# Tuning an antibody Fv against a Bacillales acylphosphatase

The target is an acylphosphatase from Bacillales: MVRYHILVTGKVQGVGFRRFTQKQAVNLKIVGWVRNKLDGTVEIEAEGKPQNMNDFITLLWQGPLRAVVDQVQSQPIRGLKGYRRFVIKRNG

The starting Fv, with each chain numbered sequentially: VH: QVQLVQSGAEVKKPGSSVKVSCKASGYTFTKYIINWVRQAPGQGLEWMGRIALWNDRTDYNGKFKGRVTITADKSTSTAYMELSSLRSEDTAVYYCARLDPVRDPLDYWGQGTLVTVSS VL: DIVMTQTPLSLPVTPGEPASISCRSSKSLQISGGGSNLYWYLQKPGQSPQLLIYQASKRFSGVPDRFSGSGSGTDFTLKISRVEAEDVGVYYCAQNLSPPWTFGGGTKVEIK

Folding the sequences together gives this model.
Amino acid sequence: MVRYHILVTGKVQGVGFRRFTQKQAVNLKIVGWVRNKLDGTVEIEAEGKPQNMNDFITLLWQGPLRAVVDQVQSQPIRGLKGYRRFVIKRNG
Amino acid sequence: QVQLVQSGAEVKKPGSSVKVSCKASGYTFTKYIINWVRQAPGQGLEWMGRIALWNDRTDYNGKFKGRVTITADKSTSTAYMELSSLRSEDTAVYYCARLDPVRDPLDYWGQGTLVTVSS
Amino acid sequence: DIVMTQTPLSLPVTPGEPASISCRSSKSLQISGGGSNLYWYLQKPGQSPQLLIYQASKRFSGVPDRFSGSGSGTDFTLKISRVEAEDVGVYYCAQNLSPPWTFGGGTKVEIK
Repeated sequence: MVRYHILVTGKVQGVGFRRFTQKQAVNLKIVGWVRNKLDGTVEIEAEGKPQNMNDFITLLWQGPLRAVVDQVQSQPIRGLKGYRRFVIKRNG
Repeated sequence: QVQLVQSGAEVKKPGSSVKVSCKASGYTFTKYIINWVRQAPGQGLEWMGRIALWNDRTDYNGKFKGRVTITADKSTSTAYMELSSLRSEDTAVYYCARLDPVRDPLDYWGQGTLVTVSS
Repeated sequence: DIVMTQTPLSLPVTPGEPASISCRSSKSLQISGGGSNLYWYLQKPGQSPQLLIYQASKRFSGVPDRFSGSGSGTDFTLKISRVEAEDVGVYYCAQNLSPPWTFGGGTKVEIK
């Protein structure tokens, strides 16, 4: 189990990105959360097995059909929070 | 084990086009992004653009004003960069490089392809 | 475009001595709540660039621990604790936070 903090930049808000992220996370057994940030980015915190995490991050580069993803910045975080599901979190 | 092997050096006249190939091996081609970077003689590195191999989405450095086209053939695990309307200042070594989508660096590079543009 | 400025341009060193290379970006390479999107590459004579450091401070696989990266925001440093003959070449910093991705002008490290 690994934990990542992930920031997605581009045309990524108002295009179904958070719902896409939650769907991919459930399929890959990733737990955590996703939210929109005021700066126009999408922020994610995710926990899962290393292989599934790599696949998850690759899918974020794709995004949903209407998204334009410029960058996915991912950073491993020490320790696990122990999330139990993947949720869409309030904007911050 | 990861390898990016590029096509050989080319000599071109101004106004023509060049298409450089980059054959990948040792990894799952469609899970990565291929970037193209050039280096003029005695100069630094300049990013030209990229292609995401899972959906063929491209992004280009606007400096090239639509002269660059990046494509891929997934059946041969080969990426291509075509530069049109060549000028003498396009004389450079052209590199392909693989982007690791998890860590975001250009982790493996091809050997480079010298393109010389002369009249 | 984010401008990357390296100093010095040339760095002659004696084998076994330390070396230090500075890189400054025109804009913060850190997103709020994220890390630094700063990378270091070495181009040895006659070779293609090779990755040394990613995310400002993390060594790539197979990179000796005499190489270390540090810094945040706009100011970054690559250190070589003891320069060896095989370390000669041109060092580049790079950012991939915002397209177009840009590189520093390079620092030539050579044995004096």

All structures and outcomes below are model predictions, and none has been checked at the bench.

## Trial 1: VH R57E

VH Arg57, in CDR-H2, has no steady target contact in the starting design. Against the target, the R57E form is predicted to perform far worse, so the starting design remains the template.

The variant has no reliable pose, and the starting contacts don't explain the drop. One possibility is that glutamate is repelled by nearby target Asp70.

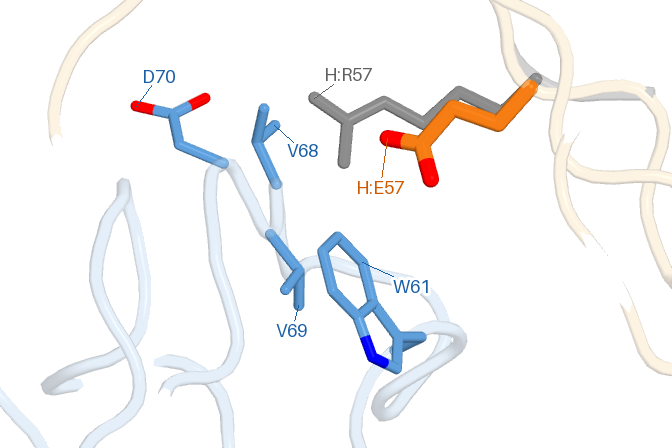
VH R57E overlaid on the earlier design's pose near target Trp61, Val68, Val69 and Asp70, with the old side chain gray, the new one orange and target residues blue. The close-ups each come from a single predicted structure, whose polar contacts are dashed; only those that persist from model to model count as bonds in the text.

## Trial 2: VH D104N

VH Asp104, in CDR-H3, rests against target Trp61 and Gln71. Adding D104N should make predicted binding tighter, and this variant becomes the template.

Asparagine hydrogen-bonds to target Gln71 and the backbone of Val72. It keeps aspartate's size, but drops the charge and gains a hydrogen-bond donor, which probably suits this uncharged patch. The improvement comes even though CDR-L1 loses contacts with target Leu7, Lys37 and Gln73.

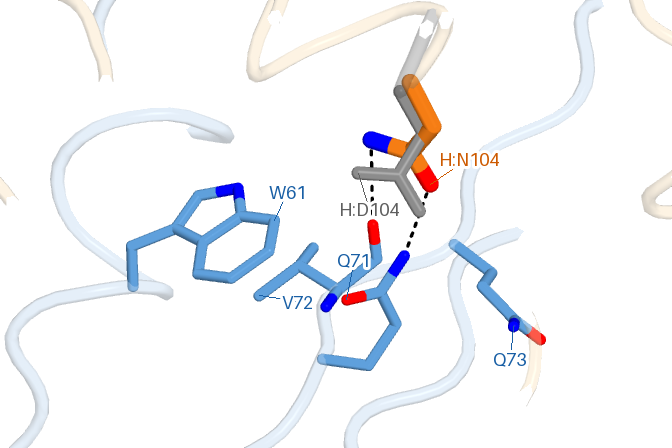
VH D104N with target Trp61, Gln71, Val72 and Gln73.

## Trial 3: VH N104L

This change replaces the new asparagine, which bonds to target Gln71 and Val72. With N104L, the Fv is expected to bind about as tightly as the template, so asparagine stays.

Leucine packs against target Trp61, Gln71 and Gln73. Elsewhere, VL Trp101 picks up target Gln71 and VH Trp54 lets go of target Thr58. Nonpolar packing apparently makes up for the missing hydrogen bonds.

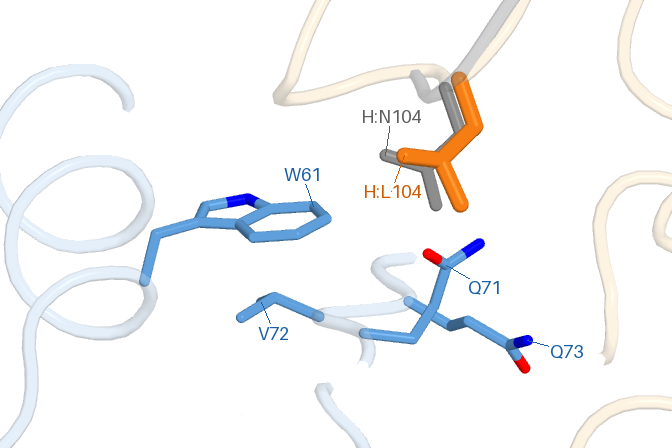
VH N104L with target Trp61, Gln71, Val72 and Gln73.

## Trial 4: VH V102Y

VH Val102, in CDR-H3, sits against the target's helical residues Asn54 and Ile57, while its backbone hydrogen-bonds to target Ser74. The V102Y form is predicted to perform worse than the template and is dropped.

Tyrosine keeps those interactions, and VH Asn104 even gains contact with target Gln73, so the contacts don't account for the loss. The ring may be too bulky for a spot that valine fills comfortably.

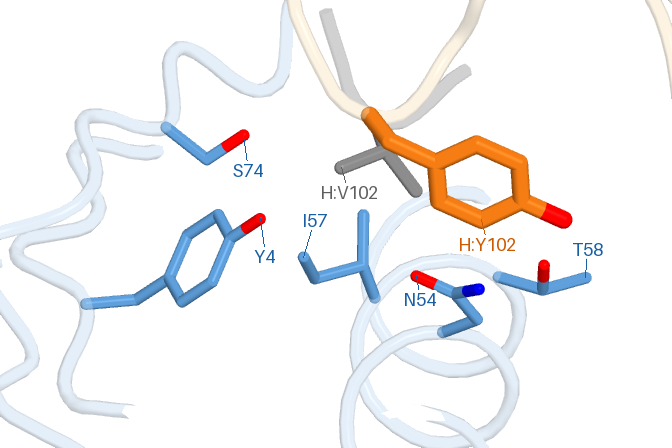
VH V102Y with target Tyr4, Asn54, Ile57, Thr58 and Ser74.

## Trial 5: VH unchanged, VL S32P

In the template, VL Ser32 of CDR-L1 touches target Leu7 and hydrogen-bonds to Glu43 and, through backbone, to His5. Adding S32P should make no real difference to predicted binding, and serine stays.

Proline only leans on target His5. Since the hydrogen bonds vanish at no evident cost, they probably contribute little.

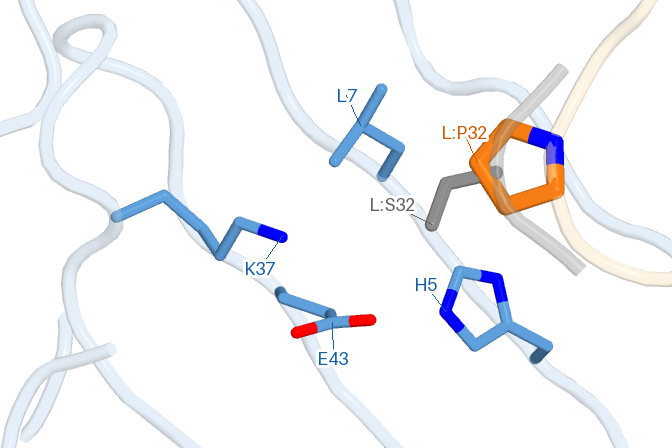
VL S32P with target His5, Leu7, Lys37 and Glu43.

## Trial 6: VH N104Y

Here tyrosine replaces VH Asn104, the partner of target Gln71 and Val72. The variant is expected to bind more loosely than the template and is set aside.

Tyrosine finds no lasting contact, although CDR-L1 regains target Leu7, Thr9 and Lys37. Unlike leucine, it offers no packing in exchange for the lost bonds, perhaps because the ring doesn't fit.

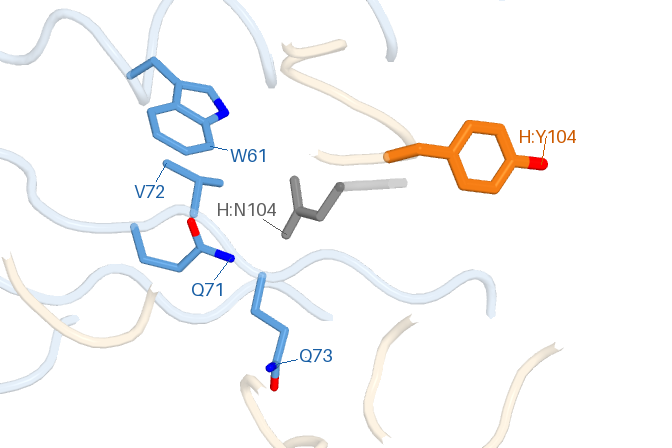
VH N104Y with target Trp61, Gln71, Val72 and Gln73.

## Trial 7: VL S32R

This change puts a positive charge where VL Ser32 meets target His5, Leu7 and Glu43. The S32R form is predicted to perform on a par with the template, which is kept.

Arginine retains the backbone bond to target His5 and forms a salt bridge with Glu43, but also comes close to target Arg35. Attraction and repulsion may roughly cancel.

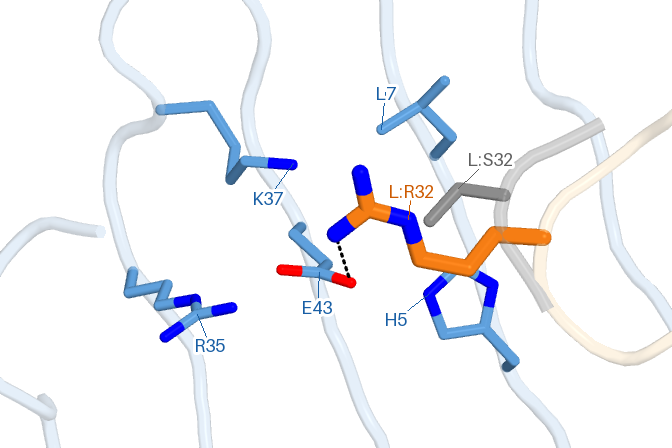
VL S32R with target His5, Leu7, Arg35, Lys37 and Glu43.

## Trial 8: VH R50K and VL L97I

VH Arg50, in CDR-H2, hydrogen-bonds to the backbone of target Asp70, while VL Leu97, in CDR-L3, only grazes target Gln71 and Gln73. Adding both changes should weaken predicted binding, so neither is kept.

Lysine merely brushes target Asp70, and isoleucine does the same with Gln73. The lost bond is a plausible cause, as lysine lacks arginine's reach and broad donor group, but the two effects can't be separated.

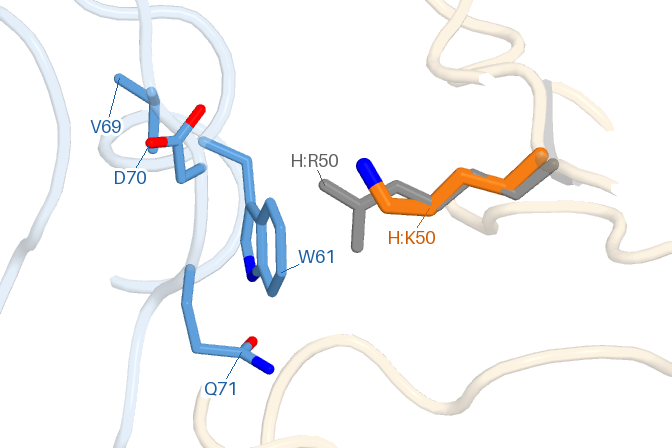
VH R50K with target Trp61, Val69, Asp70 and Gln71.

## Trial 9: VL S32E

Now VL Ser32, still touching target His5, Leu7 and Glu43, takes a negative charge. The variant is expected to bind much like the template and isn't carried forward.

Glutamate keeps the backbone bond to target His5 and forms a salt bridge with Lys37, but lies near target Glu43. This mirrors the arginine result: on a surface of mixed charge, either sign seems to find both a partner and a penalty.

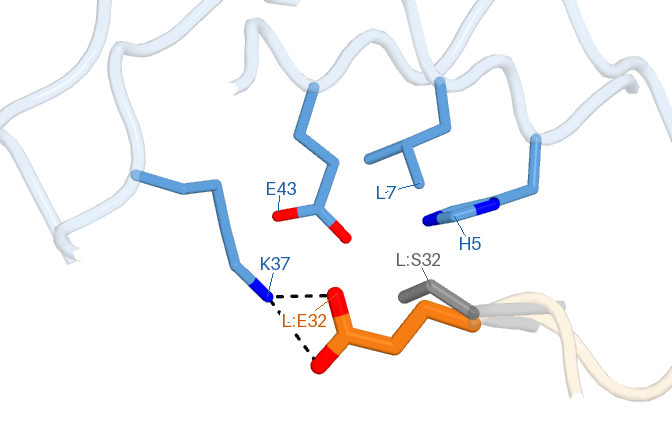
VL S32E with target His5, Leu7, Lys37 and Glu43.

## Trial 10: VH R57F and VL I31V

In the current template, VH Arg57 forms a salt bridge with target Asp70 and hydrogen-bonds to the backbone of Val69. VL Ile31 rests on target Gln73. The double variant is predicted to perform far worse and is discarded.

No dependable pose emerges. Phenylalanine can make neither of arginine's polar interactions, and the R57E result also points to this position, though I31V may share the blame.

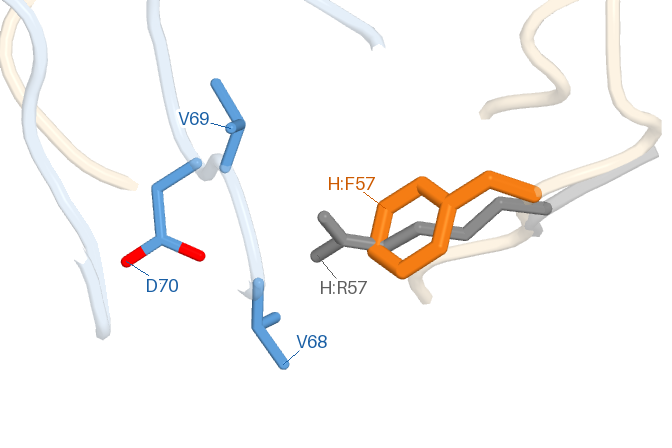
VH R57F with target Val68, Val69 and Asp70.

## Trial 11: VH V102S

Serine replaces the valine that packs against target Asn54 and Ile57 and bonds through its backbone to Ser74. Adding V102S should make predicted binding much weaker, so valine stays.

The backbone bond survives, but the packing is gone. Taken with the tyrosine result, this suggests the site needs a compact hydrophobic side chain.

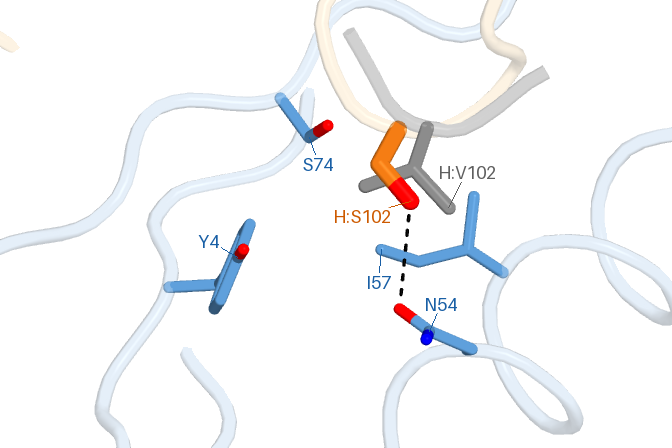
VH V102S with target Tyr4, Asn54, Ile57 and Ser74.

## Trial 12: VH P101L and VL S98E

VH Pro101, in CDR-H3, lies against target Trp61 and makes a backbone hydrogen bond to it. VL Ser98, in CDR-L3, has no persistent target contact. With both changes, the Fv is expected to bind more tightly, and it becomes the template.

Leucine preserves proline's interactions, while glutamate makes no steady contact. VL Leu97 gains a backbone bond to target Gln73, and VH Trp54 trades target Thr58 for Gln62. Removing proline's constraint might let the loops settle better, but neither change can be credited alone.

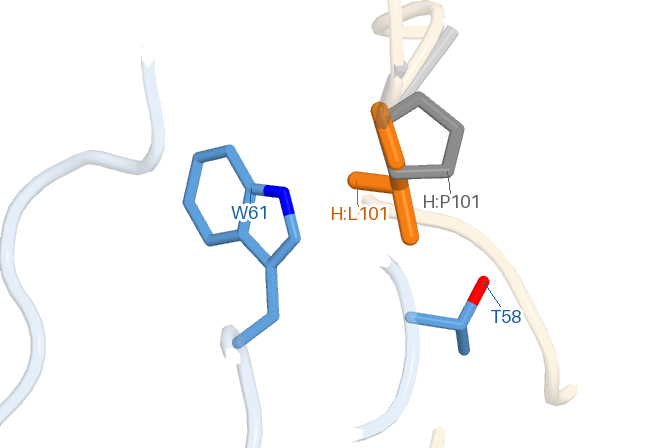
VH P101L with target Thr58 and Trp61.

## Trial 13: VH R103H

VH Arg103, in CDR-H3, makes no lasting contact with the target. The R103H form is predicted to perform better and takes over as the template.

Histidine hydrogen-bonds to target Tyr4. Its shorter, more rigid side chain probably holds a polar group in place more readily than a long, flexible arginine does.

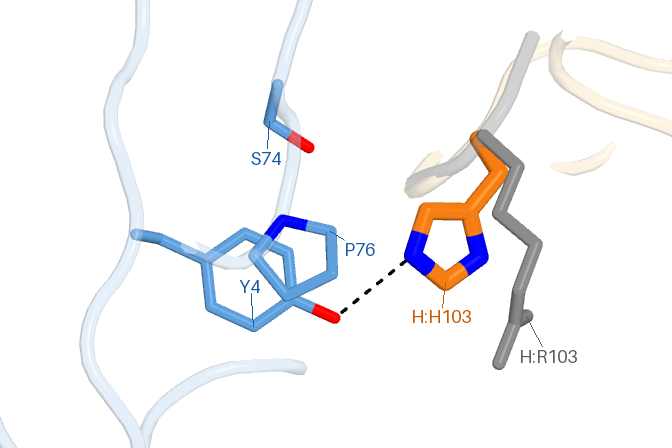
VH R103H with target Tyr4, Ser74 and Pro76.

## Trial 14: VL G33A

VL Gly33, in CDR-L1, just skims target His5. Adding G33A should leave predicted binding about the same, and glycine stays.

The new methyl group packs against target His5, while VL Ser32 loses its backbone bond to that residue. This looks like one minor contact traded for another.

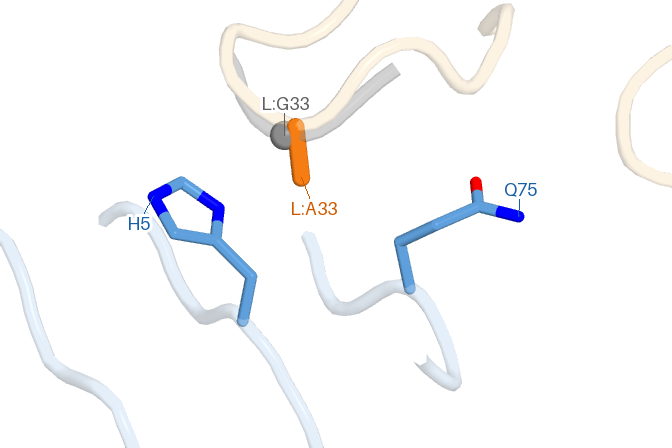
VL G33A with target His5 and Gln75.

## Trial 15: VL S32P

Proline is tried on the updated template, where VL Ser32 has only its backbone bond to target His5. The variant is expected to bind about as well as the template and isn't adopted.

This time proline keeps the bond and also touches target Leu7. The position again appears indifferent to its side chain.

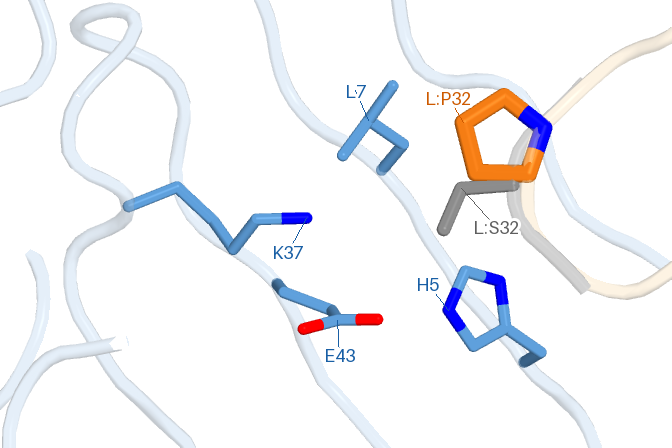
VL S32P with target His5, Leu7, Lys37 and Glu43.

## Trial 16: VL N37S

VL Asn37, in CDR-L1, makes only glancing contact with target Gln73. The N37S form is predicted to perform on a par with the template, so asparagine remains.

Serine is just as loosely engaged with that glutamine, so there is probably little to gain or lose in this swap.

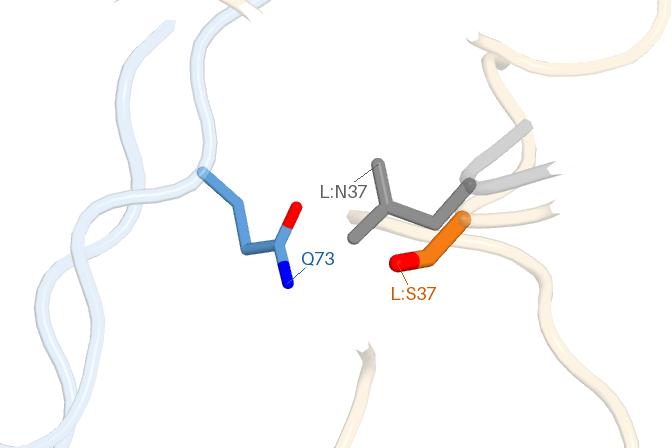
VL N37S with target Gln73.

## Trial 17: VH N104S

In this template, VH Asn104 hydrogen-bonds to the backbone of target Val72. Adding N104S should make predicted binding weaker, and the change is not kept.

Serine only brushes target Trp61, Gln71 and Val72. It seems too short either to bond like asparagine or to pack like leucine.

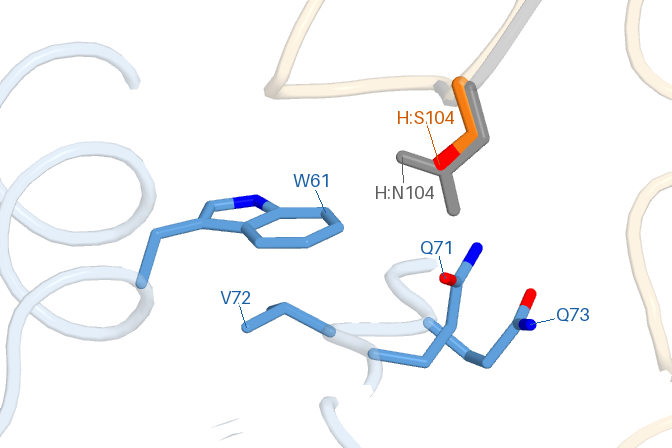
VH N104S with target Trp61, Gln71, Val72 and Gln73.

## The resulting design

The best design is the template from trial 13, carrying VH P101L, R103H and D104N plus VL S98E. It is predicted to bind far better than the starting Fv, with a confidently modelled interface.

Its sequence is: VH: QVQLVQSGAEVKKPGSSVKVSCKASGYTFTKYIINWVRQAPGQGLEWMGRIALWNDRTDYNGKFKGRVTITADKSTSTAYMELSSLRSEDTAVYYCARLDLVHNPLDYWGQGTLVTVSS VL: DIVMTQTPLSLPVTPGEPASISCRSSKSLQISGGGSNLYWYLQKPGQSPQLLIYQASKRFSGVPDRFSGSGSGTDFTLKISRVEAEDVGVYYCAQNLEPPWTFGGGTKVEIK

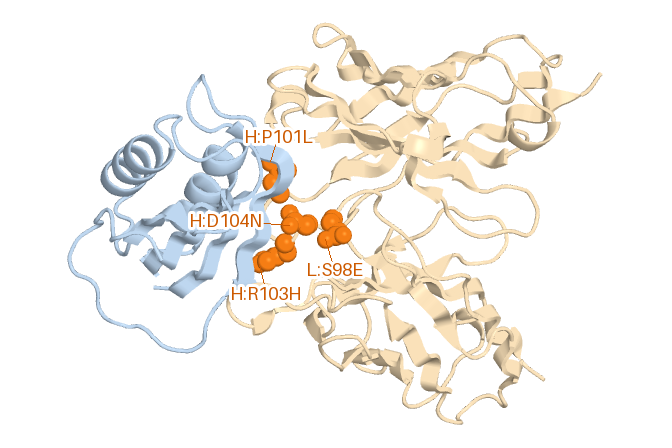
The whole final complex, with the target pale blue, the binder pale orange and side chains that differ from the start as orange spheres.

## What this target wants from a binder

The predictions favor hydrophobic packing on the target's helix and hydrogen bonding along its neighboring strand. Target Trp61 is the hub, contacted by VH Ile33, Trp54, Leu99 and Leu101. On the strand, VL Asn96 bonds to target Gln71 and Gln73, and VL Gln55 to the backbone of Ser74.

In CDR-H3, the models prefer a compact valine at VH 102, against target Asn54 and Ile57, and histidine at VH 103, reaching target Tyr4. VH 104 does best with a neutral, medium-sized side chain: asparagine for hydrogen bonding or leucine for packing. VH Leu101 and VL Glu98 are supported only as a pair.

Near target Asp70, the predictions favor keeping VH Arg50 and Arg57, although the case for Arg50 rests on a double change. They argue against glutamate at VH 57, serine or tyrosine at VH 102 and 104, and aspartate at VH 104. VL 32, 33 and 37 tolerate the changes tried without predicted benefit, and a new salt bridge at VL 32 seems to offer little when a like charge sits beside it.